Designing a minibinder against a DUF2283 domain-containing protein

The binder covered a patch of strands and loops on a DUF2283 domain-containing protein from Bacillota, where hydrophobic side chains lay among acidic ones. It was a 92-residue minibinder that faced this surface with its third and fourth helices.

Target sequence: MFVQNLQGNIKYSYDYDHDVLYIYFGEPKVSYDDEAAPGVFIRFSEEDDVITGVVIMDYKKRDVDAVTKHIPIHINFHSINEQLH

Starting binder: PSVEEKAEEFIRELREKVENGEFEEAFALLEKLQKDLILSEEKYAIAAYHLTKVVEAKQAGDEEEFERYMSRLSRSIARNFREAYERALANQ

The two are predicted to dock like this:
């Protein structure tokens, strides 16, 4: 598993064994998951419903533009992909 | 009326629009709320995400999903009302 901070308060962790990208926003909070699309999950704080994370399964198999449609916030996937190489 | 009562009335009106298939009107209500409460782009986007899921559940006839997303949307809206009220008090 690999963790690196690319965008200030946004942190990334990639599970190379399972091809899962984890994205974390801000401080850790108790959260619930919602499957925005198959294998794409948005995490929301139970306390205040802010977005606390995104989980993308089968990450390397996906078209970034297709994933972006399901996520209500901007994520710089180009930066993330640079880190994964 | 209290901030909670304002939120409940807004939620009731929003739910009614969706139940009647008035989806454009539901999104217009939410857009007005963004302006009335001065919601950040992120807070508005989160509410819009949930309303979209409510509408999709309604169109699919999936009552369980409708109630689940409606509950999440309602909670998010109530929080937005409370936060807007507290922000106004802090700035006086």
């Amino acid at each position: 598993m690999f963790v690196q901070n690319l965008q200030g308060n946004i942190k990334y962790s990639y599970d190379y064994d399972h091809d899962v990208l984890y994205i974390y926003f801000g401080e850790p909070k108790v959260s619930y998951d919602d499957e925005a699309a198959p294998g794409v999950f948005i995490r929301f704080s139970e306390e205040d419903d802010v977005i606390t994370g995104v989980v993308i399964m089968d990450y390397k198999k996906r078209d970034v533009d297709a994933v972006t449609k399901h996520i209500p916030i901007h994520i710089n996937f180009h930066s993330i992909n640079e880190q994964l190489h | 009326p209290s901030v909670e009562e304002k939120a409940e009335e807004f939620i009731r009106e929003l739910r009614e629009k969706v139940e009647n298939g008035e989806f454009e009107e539901a999104f217009a209500l939410l857009e007005k709320l963004q302006k009335d409460l001065i919601l950040s782009e992120e807070k508005y986007a989160i509410a819009a995400y949930h309303l979209t899921k409510v509408v999709e559940a309604k169109q699919a006839g999936d009552e369980e999903e409708f109630e689940r997303y409606m509950s999440r949307l309602s909670r998010s809206i109530a929080r937005n009302f409370r936060e807007a009220y507290e922000r106004a008090l802090a700035n006086q």

Nothing was measured in a lab: the structures were computed, and each effect was judged from a prediction model's assessment of the interface. Throughout, residues written like D34 belong to the target, and those given by position belong to the binder.

Round 1. The edits were I to L at position 46, H to K at position 50 and S to A at position 76. The isoleucine had rested against V50 and I51, the histidine against F44, and the serine had grazed D49. The combination was predicted to impair binding. No reliable pose emerged to explain why, and the starting design remained the running best.

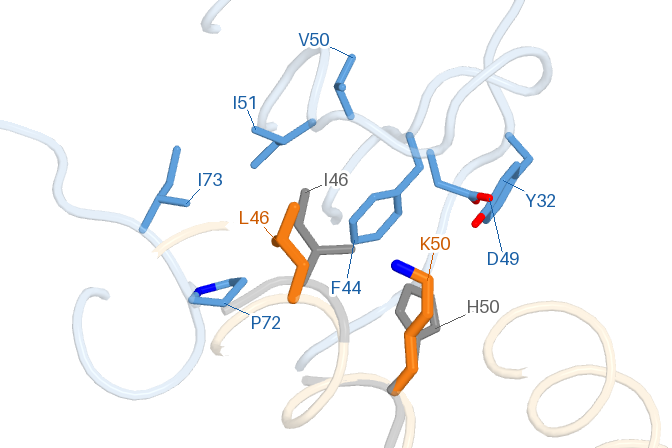
I to L at position 46 and H to K at position 50 near F44, V50 and I51, with old side chains gray, new ones orange and target residues blue. Here and below, any dashes link polar atoms that lie close in one sampled model; a bond that most other predictions lack is treated as absent in the text.

Round 2. Three edits fell in helix 3: E to H at position 42, K to R at position 43 and K to A at position 53. The glutamate had brushed V50, I51 and I73, position 43 had no lasting contact, and position 53 had skimmed D34, E35 and A36. By the model, this variant was far less likely to bind. It could not be placed with confidence, so the cause stayed unclear.

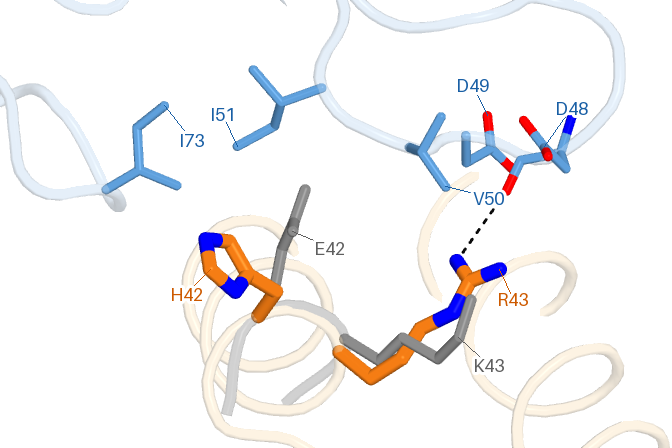
E to H at position 42 and K to R at position 43, with V50, I51 and I73.

Round 3. This round combined K to Q at position 43, Y to M at position 49 and R to Q at position 79. Position 43 had no steady partner, but the tyrosine had hydrogen-bonded to D34 and nestled against D34, A36, I42, F44 and P72. The arginine had bonded to the E47 backbone and leaned on D48. The edits were predicted to impair binding severely. No dependable pose remained; losing the well-embedded tyrosine was a plausible cause, though not an isolated one.

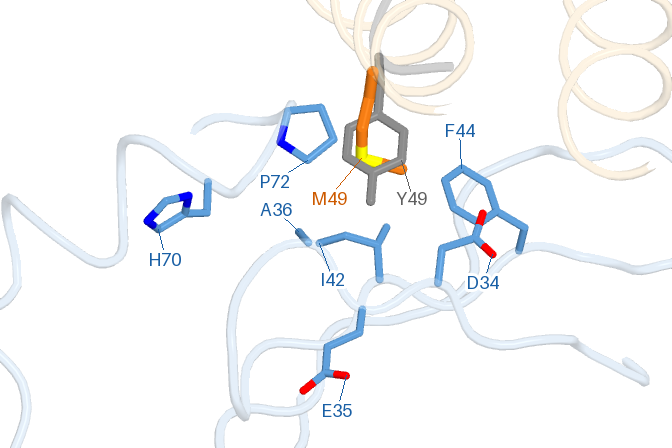
Y to M at position 49, with D34, A36, I42, F44 and P72.

Round 4. The only edit was Y to W at position 69, in helix 4, where the tyrosine had lain against D34 and hydrogen-bonded to it. This was predicted to improve binding, and the variant became the running best. Tryptophan touched both Y32 and D34, while the salt bridge to D34 passed from the arginine at position 72 to the lysine at position 53. Either the broader ring or this rearrangement may have helped.

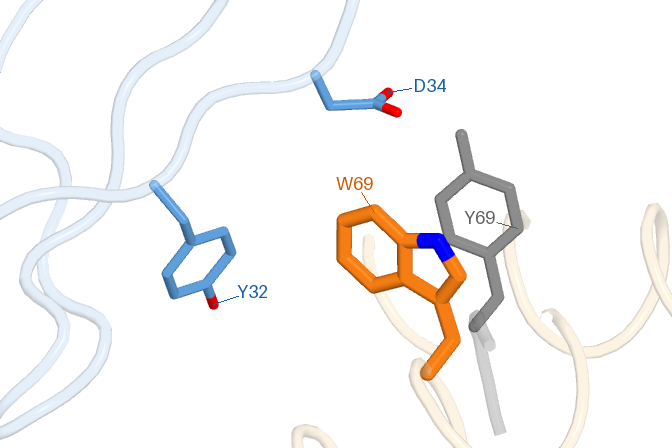
Y to W at position 69, with Y32 and D34.

Round 5. Next came K to R at position 53, R to L at position 72 and S to N at position 76. The old residues had, respectively, formed a salt bridge with D34, rested on Y32 and grazed D49. The result was more likely to bind, by the model, and all three edits were carried forward. Arginine kept the bridge, leucine kept the Y32 contact, and the isoleucine at position 46 now met F44. Asparagine, longer than serine, hydrogen-bonded to D49, a possible source of the gain.

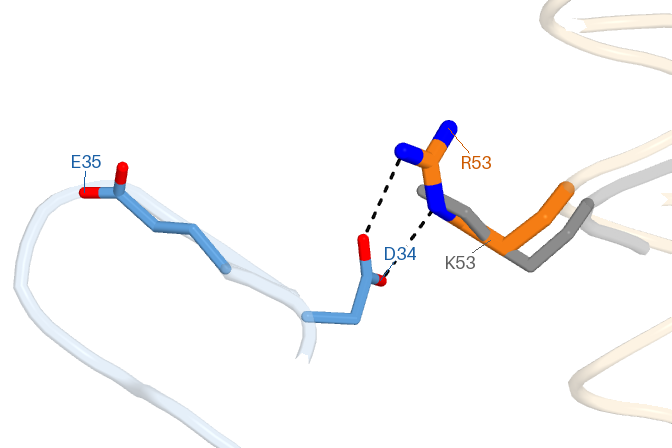
K to R at position 53, with D34 and E35.

Round 6. A single edit, E to D at position 42, shortened a side chain that now lay against I73. It was predicted to impair binding greatly. Aspartate found no steady partner, the pose shifted, and the tyrosine at position 49 stopped packing against D34. Since the charge was unchanged, glutamate's extra reach probably mattered.

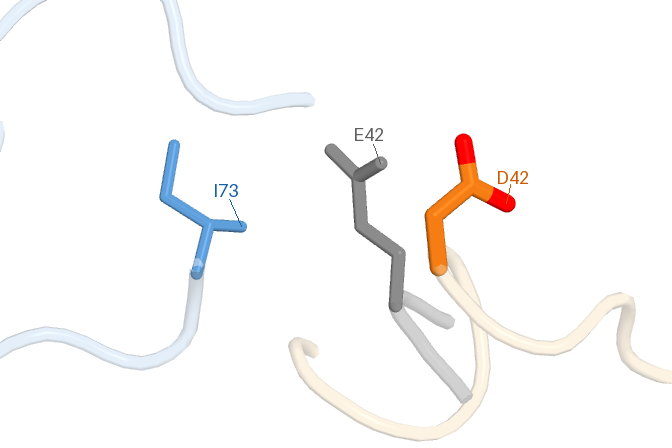
E to D at position 42, with I73.

Round 7. The edits were Y to F at position 49, R to K at position 53 and L to R at position 72. The tyrosine and arginine had both bonded to D34, and the leucine had touched Y32. The model rated this variant much less likely to bind. The new residues kept similar contacts, except that phenylalanine, lacking a hydroxyl, could not hydrogen-bond to D34. Position 76 also lost its bond to D49, and position 50 moved from F44 to D49. The missing hydrogen bonds may have been responsible.

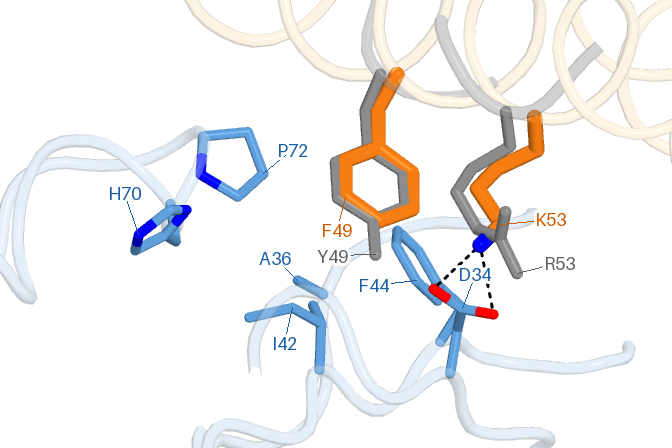
Y to F at position 49 and R to K at position 53, with D34, I42 and F44.

Round 8. This round made A to G at position 45, W to H at position 69 and L to R at position 72. The old side chains had rested on P72, D34 and Y32, respectively. Together the edits were predicted to improve binding, giving a new running best. Glycine and histidine only skimmed their partners, but the restored arginine touched Y32 and formed a salt bridge with D34. The histidine at position 50 switched its hydrogen bond from Y32 to D49, position 53 bonded to the E35 backbone, and the glutamate at position 65 no longer sat near the like-charged D34. Better pairing with the acidic surface may explain the gain, though no edit could be credited alone.

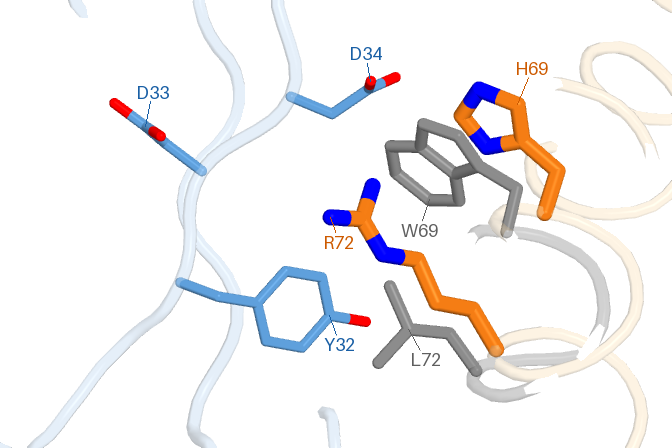
L to R at position 72 and W to H at position 69, with Y32, D33 and D34.

Round 9. Helix 3 received I to V at position 46, Y to F at position 49 and H to K at position 50. The isoleucine had covered F44, V50 and I51, the tyrosine had bonded to D34, and the histidine had touched F44 and bonded to D49. The design was less likely to bind, by the model. Valine fell short of V50, and lysine left F44 while bonding to Y32 and D49. Positions 49 and 72 lost their bonds to D34, which new salt bridges from positions 75 and 79 apparently did not offset.

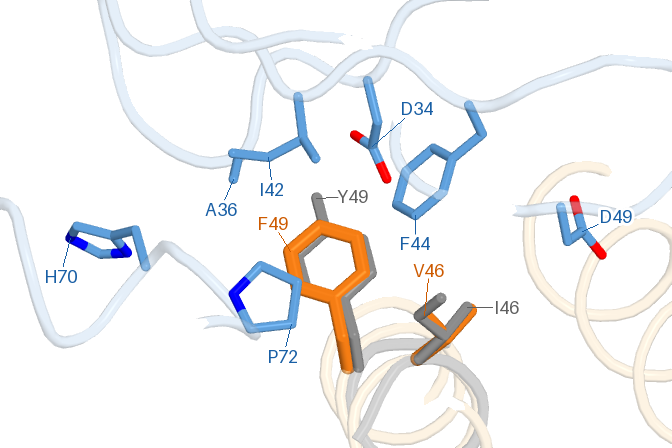
Y to F at position 49 and I to V at position 46, with D34, I42 and F44.

Round 10. Here Y to F at position 49 accompanied R to K at position 53 and E to Q at position 83. The tyrosine had bonded to D34, the arginine to D34 and the E35 backbone, and the glutamate had no steady partner. The trio was predicted to impair binding sharply. Lysine held only the backbone bond, and glutamine made no lasting contact. Positions 75 and 79 gained salt bridges to D49, but these seemed a poor substitute for the lost bonds to D34.

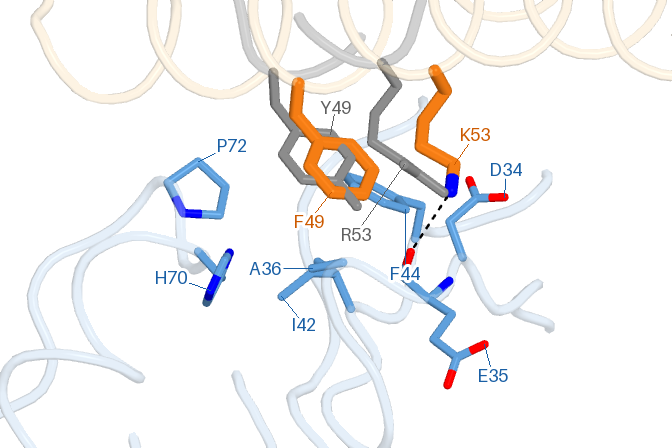
Y to F at position 49 and R to K at position 53, with D34, E35 and F44.

Round 11. The edits were E to D at position 42, Y to F at position 49 and H to K at position 50. The glutamate had brushed V50 and I51, the tyrosine had bonded to D34, and the histidine had spanned F44 and D49. By the model, the variant was less likely to bind. Aspartate lost touch with the target, phenylalanine lost D34 and I42, and lysine bonded to Y32 and D49. Position 72 also gave up its salt bridge, so a looser hold on D34 may again have contributed.

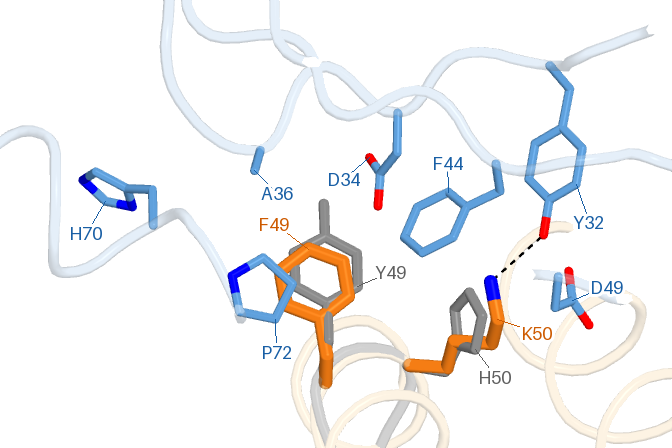
Y to F at position 49 and H to K at position 50, with Y32, D34, F44 and D49.

Round 12. This variant carried E to D at position 42, H to K at position 50 and R to K at position 53. The old residues had skimmed V50 and I51, spanned F44 and D49, and bonded to D34 and the E35 backbone, respectively. It was predicted to impair binding heavily. Aspartate had no steady partner, position 53 lost its salt bridge, and positions 46 and 50 both left F44. Reduced hydrophobic cover probably added to the polar loss.

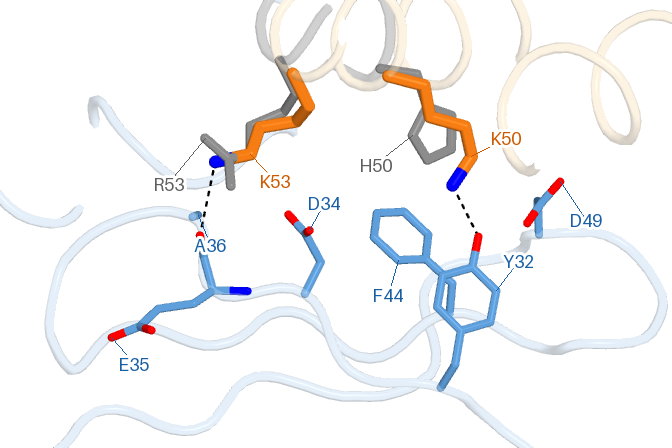
H to K at position 50 and R to K at position 53, with Y32, D34, F44 and D49.

Round 13. The edits were E to L at position 41, E to R at position 42 and R to I at position 75. Position 41 had no stable contact, position 42 had grazed V50 and I51, and position 75 had grazed Y32 and E46. The design was far less likely to bind, by the model, and had no trustworthy pose. Such light contacts did not explain the drop, although every replacement tried at position 42 had been part of a setback.

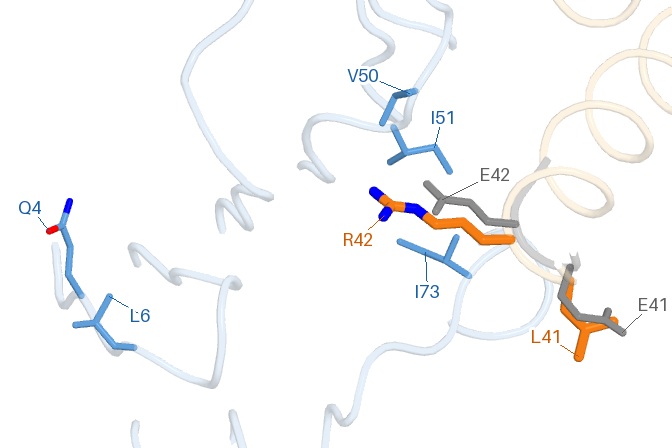
E to R at position 42 and E to L at position 41, with V50, I51 and I73.

Round 14. H to K at position 50 was made alone, replacing the ring that touched F44 and hydrogen-bonded to D49. The edit was predicted to impair binding. Lysine gained a salt bridge with D49 and a hydrogen bond to Y32 but left F44, and position 46 slipped off V50. Histidine's mix of flat packing and polar bonding seemed to suit this spot better than a flexible positive charge.

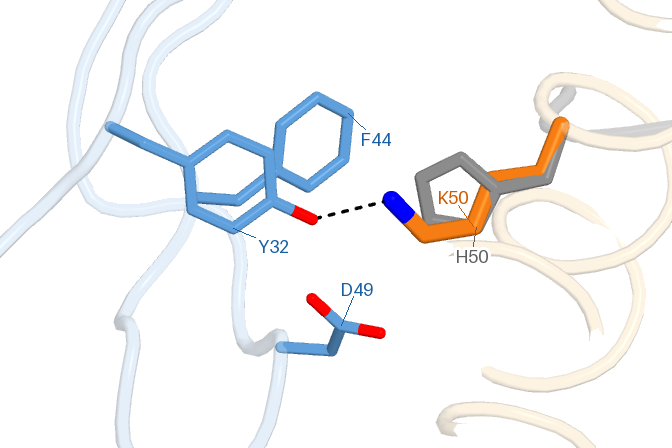
H to K at position 50, with Y32, F44 and D49.

Round 15. Y to F at position 49 was made alone, at the residue that bonded to D34 and nestled among A36, I42, F44 and P72. The model found the variant much less likely to bind. Phenylalanine kept all that packing and touched D34, but could not hydrogen-bond to it. The hydroxyl therefore appeared crucial, perhaps because a carboxylate is costly to cover without a partner. Rounds 9 and 11 had included this edit with smaller losses, so the predicted effects did not simply add up.

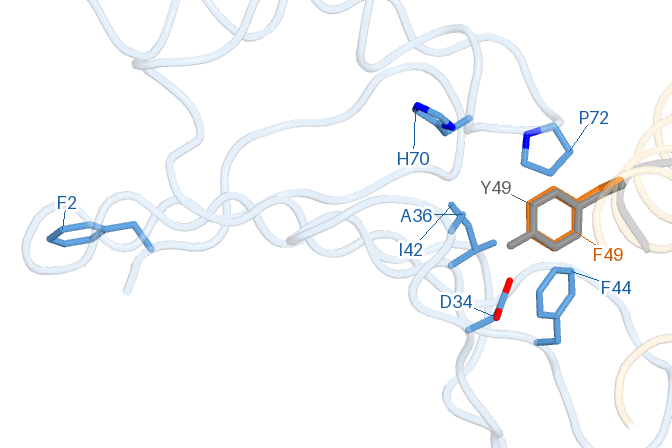
Y to F at position 49, with D34, A36, I42, F44 and P72.

Round 16. This round joined Y to F at position 49, H to D at position 69 and R to A at position 79. The tyrosine had bonded to D34, the histidine had brushed it, and the arginine had lain on D48 and bonded to the backbone of E46 and E47. The set was predicted to impair binding drastically, and no credible pose was found. The hydroxyl was gone again, and an aspartate near D34 may have added repulsion.

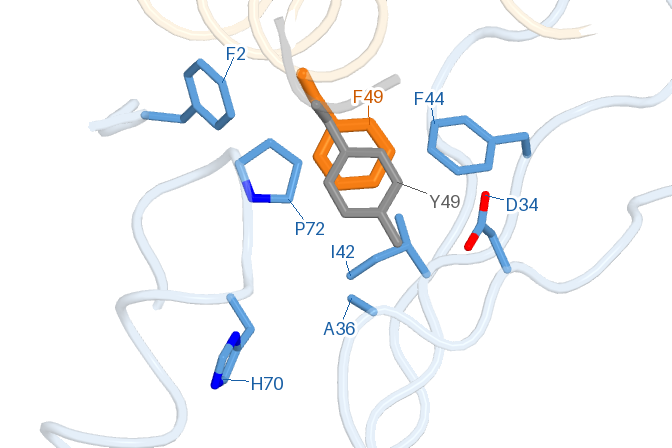
Y to F at position 49, with D34, I42, F44 and P72.

The best design overall came from round 8. It had a confidently modelled interface and was far more likely to bind than the start, by the model. It retained A to G at position 45, K to R at position 53, Y to H at position 69 and S to N at position 76, with position 72 back at arginine.

Final binder: PSVEEKAEEFIRELREKVENGEFEEAFALLEKLQKDLILSEEKYGIAAYHLTRVVEAKQAGDEEEFERHMSRLSRNIARNFREAYERALANQ

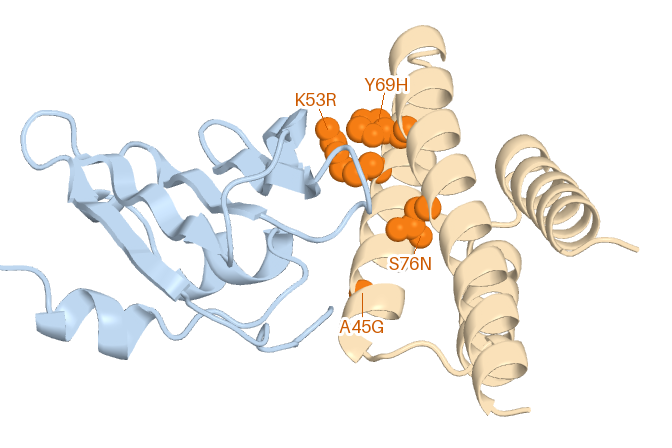
The final complex, with the target pale blue, the binder pale orange and the side chains that differ from the start as orange spheres.

The predictions favored a hydrophobic center ringed by partners for the target's acids. Position 49 called for tyrosine, with its ring against A36, I42, F44 and P72 and its hydroxyl on D34. Histidine at position 50 served both F44 and D49, beside an isoleucine at position 46 that covered F44, V50 and I51. The favored design also had arginines at positions 53 and 72 pairing with D34, asparagine at position 76 bonding to D49, and arginine at position 79 holding the backbone of E46 and E47, though these and position 46 were never edited alone. The clearest things to avoid, by the model, were removing the hydroxyl at position 49, shortening the glutamate at position 42, and trading the ring at position 50 for lysine, even with a salt bridge in return.